# Side-chain replacements in a minibinder against an alpha/beta fold hydrolase

The target is an alpha/beta fold hydrolase from Bacilli, possibly one domain of a larger protein. Its binding site is a largely hydrophobic surface of helices and loops around an accessible beta strand.

Target sequence: MQNGALSELLSHWKLENPYIIGHDFGGSTVLRTHLLNEVSFSKIILVDPVAVAPWGSTFFRHVKNYEDAFQGIPEYIHEEIVSTYVKGAMHKEVSVETLEGIKRPRLGKQGQEAFYRQIVQANQKYTDEVEPLYKSINVPVLILWGEEDTWIPLERGQKLHERVSTSSFVTIPEAGHLCRKINQQPCYLIY

Starting 63-residue binder: GTIIELESIFLDDSEEDDEDYELIVEEDRELALEIKKAFPDREVVFVVRNMNTGKYTAYRLKN

Modelled complex:
Amino acid sequence: MQNGALSELLSHWKLENPYIIGHDFGGSTVLRTHLLNEVSFSKIILVDPVAVAPWGSTFFRHVKNYEDAFQGIPEYIHEEIVSTYVKGAMHKEVSVETLEGIKRPRLGKQGQEAFYRQIVQANQKYTDEVEPLYKSINVPVLILWGEEDTWIPLERGQKLHERVSTSSFVTIPEAGHLCRKINQQPCYLIY
Amino acid sequence: GTIIELESIFLDDSEEDDEDYELIVEEDRELALEIKKAFPDREVVFVVRNMNTGKYTAYRLKN
Repeated sequence: MQNGALSELLSHWKLENPYIIGHDFGGSTVLRTHLLNEVSFSKIILVDPVAVAPWGSTFFRHVKNYEDAFQGIPEYIHEEIVSTYVKGAMHKEVSVETLEGIKRPRLGKQGQEAFYRQIVQANQKYTDEVEPLYKSINVPVLILWGEEDTWIPLERGQKLHERVSTSSFVTIPEAGHLCRKINQQPCYLIY
Repeated sequence: GTIIELESIFLDDSEEDDEDYELIVEEDRELALEIKKAFPDREVVFVVRNMNTGKYTAYRLKN
């Protein structure tokens, strides 16, 4: 499990009580490492994390239920699905080169197969096992969430915040799921 | 220190092609560097999953 590997890596680095940041599935791994491996952190920072069920958007859940249908979509239609999906994650302007680099591996027959298979292989047990334990977290947690995140709705962040009494919940205006560089927000520097 | 360095190690024991991985990590890396800059005296670790390969990486942010 990824949380076991992270625990061993932190021990190898001889880090005691580091600040730790997890984005998306990295957030799930950070939470699991803290709760299941009992690793201590001075501060946990979660950026648009996968933490609370149900995972993802309606699109995500439809792909999980109907993989064969998505695998059979003609390539030119699939390309538009990927374009929309990536744009939803990248609300702020980014270079054309960056956008193409994110889209390209998801295109073509092999890219299409990998794209939908990755979504289907996601196992919600990864967060279901720890979600009941979130109330026991007593270290500082900063939750950062892009207001324009179409991959994980803001509502999931609100639910996470409700479960973690030591958390601060901060939204980032005009930011999607992939918050590459955001306007400096004094609130996240304060926390 | 004015220099921030990233040290990374895959959390899996697989050696994957990380060409696409570096593009996604670079976007998260800039956010992580901004956070490290806010807390220059703290050890900071950043955990990310490559959306193309499904592999996990932890970065140790150094001054």

In the starting design, the binder's first strand paired with target Tyr19 and Ile21. Its helix lay against target Ile21, His23 and Ile45, and its second strand covered target Trp13 and Phe25. Nothing was tested at the bench, so all structures and binding effects here are a model's predictions. Every replacement was in the binder, and each mutant was compared with the working design, meaning the best one so far.

## Glu27Gln + Val47Trp

Glu27, in the binder's helix, rested against target Arg180. Val47, in the first strand, sat among target Leu6, Ile20, Gly26, Thr29 and Val30, with its backbone bonded to Ile21.

The mutant scored below the working design and docked differently. Gln27 only grazed target Lys181, while Trp47 lay against Gln2, Ala5 and Leu6 without the backbone bond. The indole may have been too large for valine's pocket, though neither replacement was tested alone.

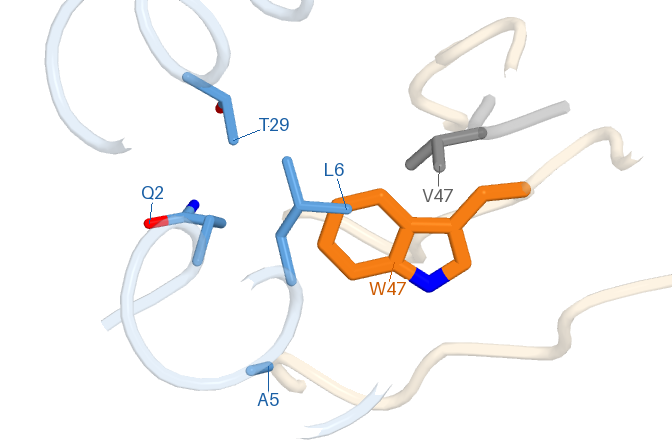
Val47Trp near target Gln2, Ala5, Leu6 and Thr29, with the old side chain gray, the new one orange and target residues blue. The close-ups each come from a single predicted structure, whose polar contacts are dashed; a bond that most other predictions lack is treated as absent in the text.

## Glu43Val + Met51Lys + Ala58Arg

Loop residue Glu43 touched target Leu15 and made a backbone hydrogen bond to Tyr19. Met51, in another loop, lay against target Trp151 and Leu178, and second-strand Ala58 met Trp13.

This combination was computed to be strongly unfavorable, and no reliable complex emerged. Putting charges at two nonpolar contacts is one plausible cause.

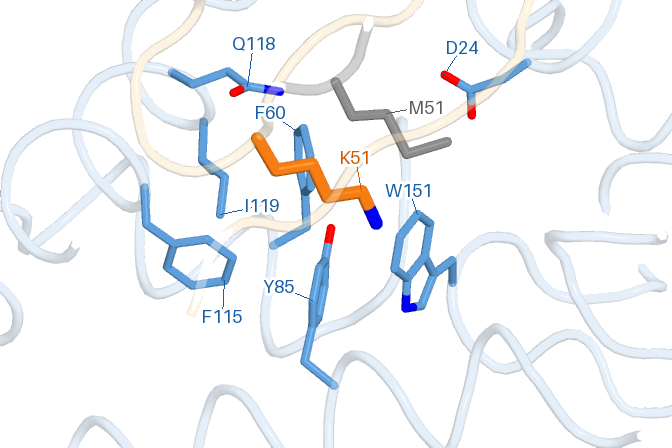
Met51Lys with target Asp24, Tyr85, Gln118 and Trp151.

## Ala32Val + Tyr56Gln

Helix residue Ala32 brushed target Ile21, while second-strand Tyr56 leaned on target Gln2 and Phe25.

The pair badly underperformed in silico, leaving the binder's position uncertain. Losing an aromatic partner for target Phe25 could have hurt, as could a branched valine crowding the helix.

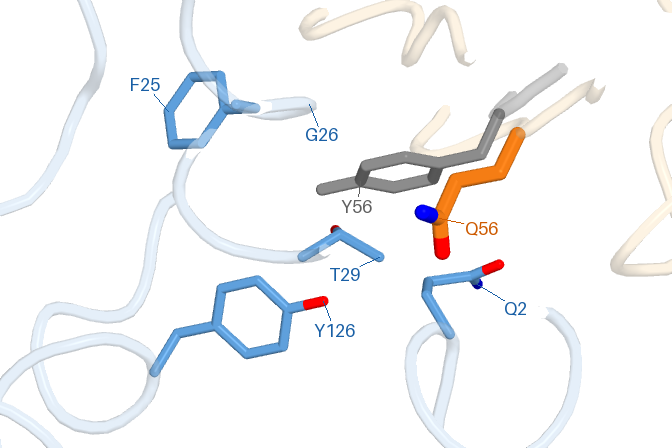
Tyr56Gln with target Gln2, Phe25, Thr29 and Tyr126.

## Glu7Asp + Glu30Gln + Glu34Ile

These glutamates made only glancing contacts: loop residue Glu7 with target Trp13, and helix residues Glu30 with Arg180 and Glu34 with Lys181, Ile182 and Tyr188.

The mutant was expected to be a much weaker binder and had no dependable pose. Such light contacts do not readily explain so large a loss.

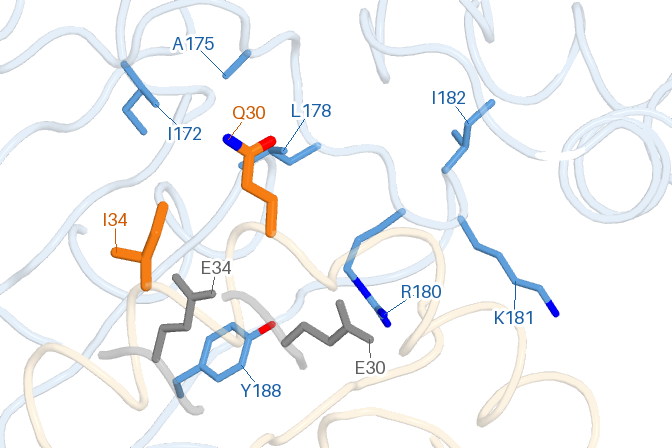
Glu34Ile and Glu30Gln with target Arg180, Lys181, Ile182 and Tyr188.

## Glu7Pro + Ile9Tyr + Phe39Ile

Glu7 skimmed target Trp13, and nearby Ile9 sat against target Leu9 and Trp13. Phe39, just past the binder's helix, rested on target Tyr19.

The result scored far below the working design, and the model could not settle on a docking. Proline may have constrained the loop, or the other replacements may have spoiled its fit against the target's aromatic rings.

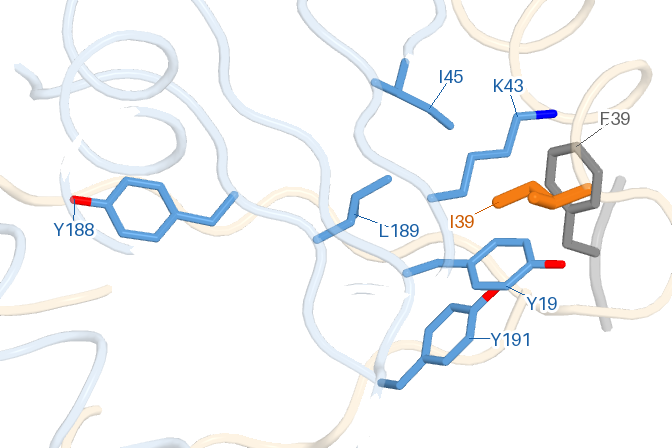
Phe39Ile with target Tyr19, Ile45, Leu189 and Tyr191.

## Ile35Phe

Ile35 pointed from the binder's helix toward target Ile21 and Ile45.

Phenylalanine was computed to be unfavorable. It kept those partners and added target Val47, Leu144 and Ile182, while binder Phe39 reached Ile45. However, binder Asp28 lost its hydrogen bond and packing with target His23, and binder Leu31 left target Val47. The ring probably nudged the helix out of place, so extra local contact came at a cost elsewhere.

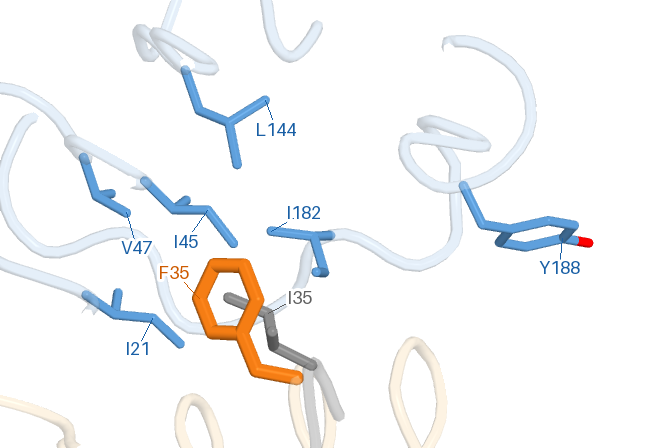
Ile35Phe with target Ile21, Ile45, Val47, Leu144 and Ile182.

## Glu43Arg + Arg60Lys

Glu43 contacted target Leu15 and the Tyr19 backbone. Arg60, on the second strand, lay across target Trp13 and Leu15.

In silico, the mutant underperformed severely and yielded no trustworthy pose. Reversing the charge at 43 may have disturbed the start of the strand pairing, but its effect cannot be separated from that of Lys60.

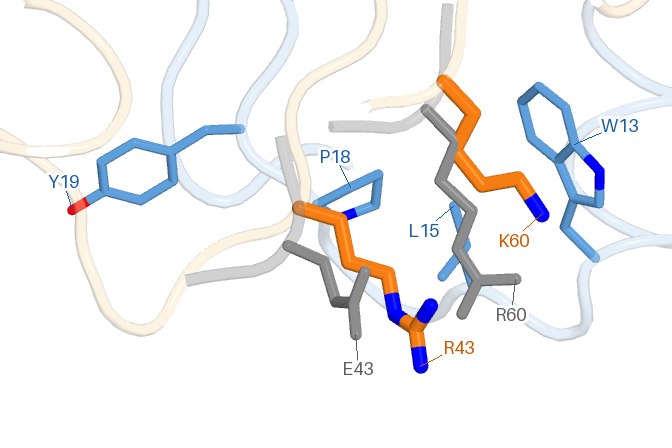
Glu43Arg and Arg60Lys with target Trp13, Leu15, Pro18 and Tyr19.

## Val47Ile + Tyr56Val + Arg60Ile

Binder Val47 filled the pocket by target Ile20 and Gly26, Tyr56 covered target Phe25, and Arg60 met Trp13 and Leu15.

Much weaker binding was expected of this mutant, which could not be placed with confidence. Beta-branched residues generally suit strands, but here they may have overfilled the pocket or lacked the reach of tyrosine and arginine.

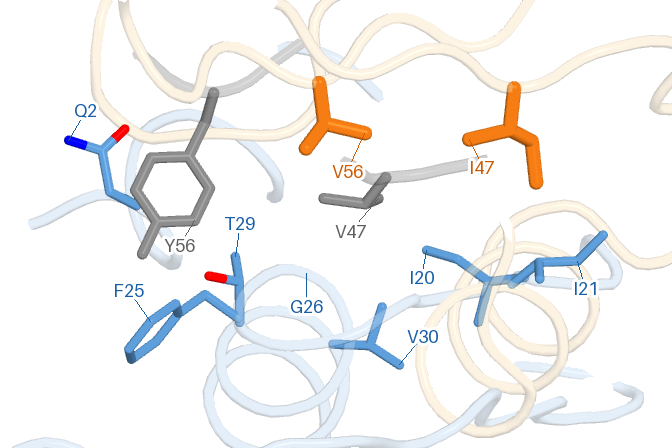
Val47Ile and Tyr56Val with target Gln2, Ile20, Phe25, Gly26 and Val30.

## Val45Leu

Val45 sat in the paired strand, its side chain against target Leu10, Trp13 and Ile20 and its backbone bonded to Tyr19 and Ile21.

Leucine scored below valine, and the binder adopted another pose. Leu45 touched target Trp13, Leu189 and Tyr191, and its backbone bonded to Leu189 instead. Leucine is longer and less inclined to form strands, which may explain why the original pairing was lost.

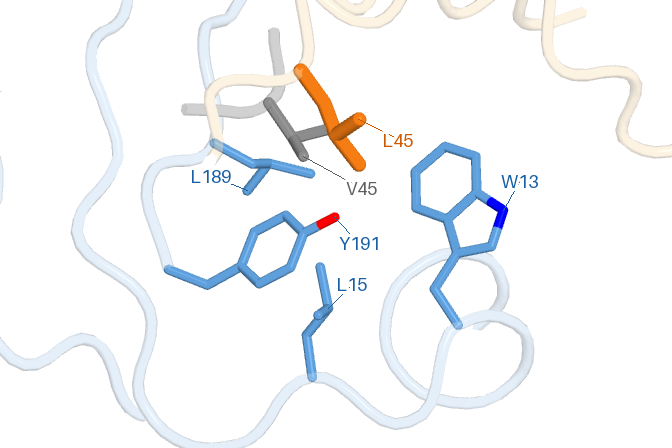
Val45Leu with target Trp13, Leu15, Leu189 and Tyr191.

## Glu43Asp

This replacement shortened the acidic residue that touched target Leu15 and bonded to the Tyr19 backbone.

The mutant outperformed the working design in silico and took its place. Asp43 kept both interactions and added target Pro18. Farther off, binder Glu27 gained contact with target Cys179 and a hydrogen bond to the Arg180 backbone, while binder Val47 lost Ile20 and Thr29, and Arg60 lost Leu15. The shorter side chain may have let the binder settle more comfortably.

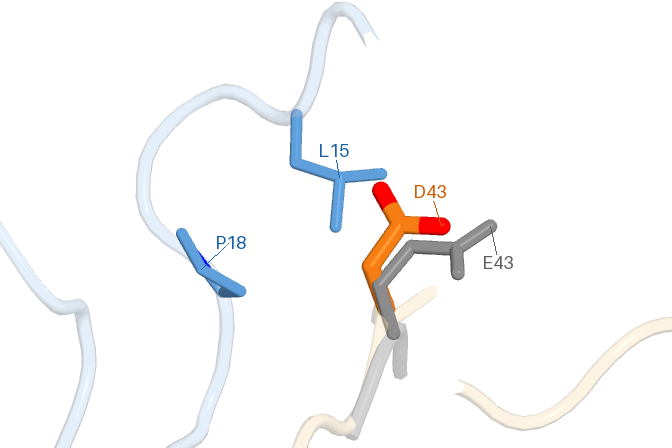
Glu43Asp with target Leu15 and Pro18.

## Glu19Leu

Glu19, early in the binder's helix, had no persistent contact with the target.

On the Asp43 background, leucine was computed to be highly unfavorable, with no reliable pose. The contacts offer no explanation.

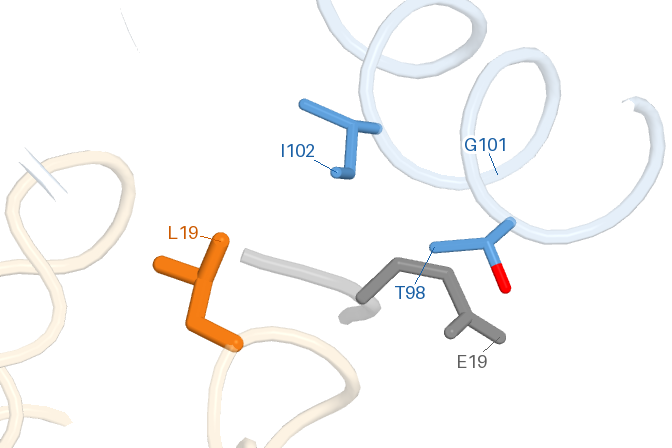
Glu19Leu with target Thr98, Gly101 and Ile102.

## Val44Ala + Arg60Lys

First-strand Val44 lightly touched target Tyr19 and Ile21, and Arg60 rested on target Trp13.

The mutant scored well below the working design, and its pose shifted. Ala44 made no lasting contact, though Lys60 still met Trp13. Binder Phe39 gained target Ile45, but Glu7 lost Trp13, Leu11 lost Ala5, and Glu27 lost its bond to the Arg180 backbone. Alanine may have loosened the strand, although lysine, now seen in two poor mutants, could also have been responsible.

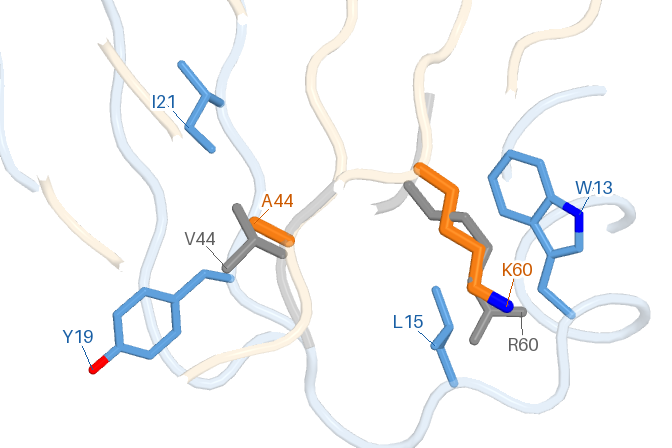
Arg60Lys and Val44Ala with target Trp13, Leu15, Tyr19 and Ile21.

## Met51His

In the working design, loop residue Met51 lay against target Trp151.

Histidine scored about level with methionine, so Met51 stayed. His51 only brushed target Asp24, Arg106, Trp151 and Leu178, suggesting that close packing there was not essential.

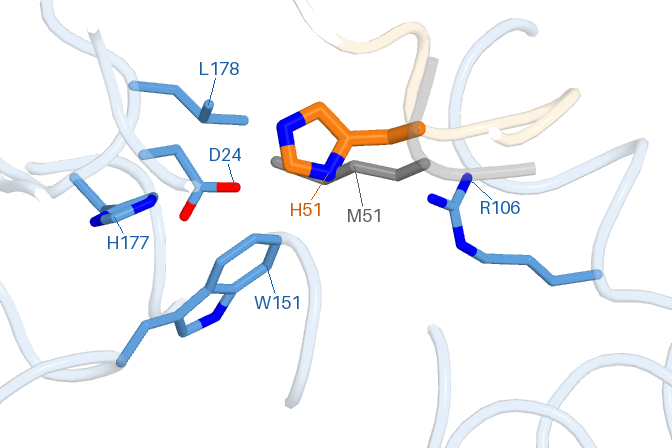
Met51His with target Asp24, Arg106, Trp151 and Leu178.

## Glu30Arg + Ile35Val + Phe39His

Along the binder's helix, Glu30 by now had no stable partner, while Ile35 contacted target Tyr19, Ile21 and Ile45. Phe39 sat on target Tyr19.

This mutant was expected to be a stronger binder and became the working design. Arg30 grazed target Ile182, and Val35 kept isoleucine's partners while adding Tyr191. His39 touched both target tyrosines and hydrogen-bonded to the Tyr191 backbone. Binder Leu31 also reached Tyr191, and the Glu27 backbone bonded to target Arg180. A smaller residue at 35 and a polar ring at 39 may have seated the helix better, but no single replacement can be credited.

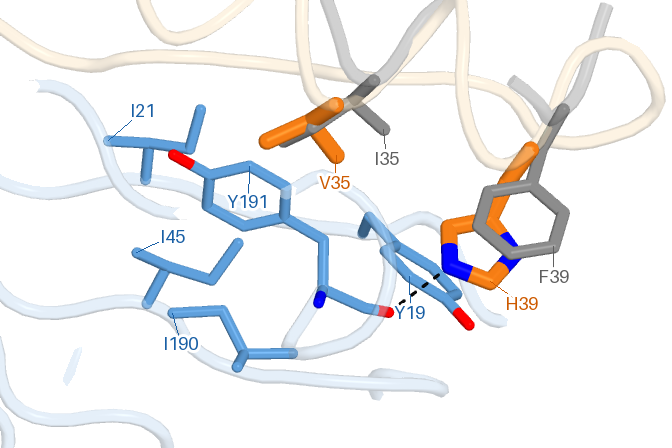
Ile35Val and Phe39His with target Tyr19, Ile21, Ile45 and Tyr191.

## Glu19Leu + Glu27Gln

Glu19 still lacked a steady partner. Glu27 lay against target Cys179 and Arg180, with hydrogen bonds to the latter.

The pair was computed to be favorable and was kept. Leu19 nestled against target Gly101 and Ile102, while Gln27 retained Cys179 and the bond to the Arg180 backbone. Binder Asp20 gained contact with target Ile102 and a salt bridge to Arg106, and binder Ile24 met His23. In exchange, binder Ile9 lost Trp13, Leu11 lost Leu6, and Asp28 lost a salt bridge to Arg180.

The early part of the helix seems to have gained a hydrophobic foothold. Both replacements had appeared in poorer mutants, so their value probably depended on the surrounding sequence.

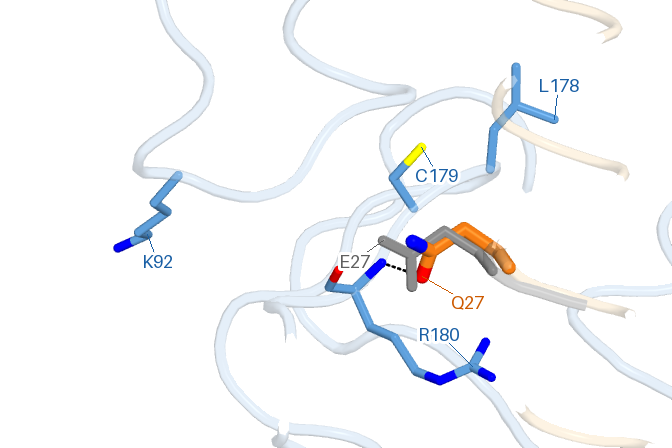
Glu27Gln with target Leu178, Cys179 and Arg180.

## The resulting design

The best design carried Glu19Leu + Glu27Gln + Glu30Arg + Ile35Val + Phe39His + Glu43Asp. It scored far above the start, with a confidently modelled interface.

Final binder: GTIIELESIFLDDSEEDDLDYELIVEQDRRLALEVKKAHPDRDVVFVVRNMNTGKYTAYRLKN

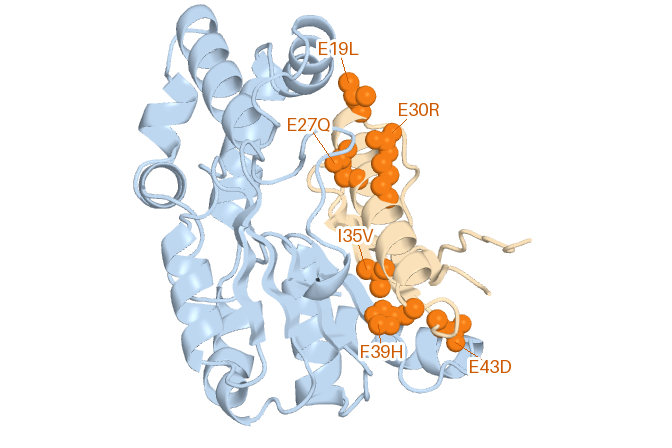
The final complex, with the target pale blue, the binder pale orange and side chains that differ from the start as orange spheres.

## What this target wants from a binder

The predictions favor a binder strand paired with target Tyr19 and Ile21, with compact valines at 45 and 47 and aspartate at 43. They also support keeping Val44, Tyr56 against target Phe25, and Arg60 against target Trp13, though these were only changed in combinations. Position 51 accepted methionine or histidine.

Along the binder's helix, the favored set was a modest aliphatic residue at 35, arginine at 30 and histidine just beyond at 39, with Asp28 bonded to target His23. On that background, the predictions preferred Leu19 against target Ile102 together with Gln27 bonded to the Arg180 backbone, while binder Asp20 paired with target Arg106.

The main thing to avoid is added bulk in the central interface: phenylalanine at 35, leucine at 45 and probably tryptophan at 47. Lysine at 60 is also suspect, and leucine at 19 was favored only alongside the other helix replacements.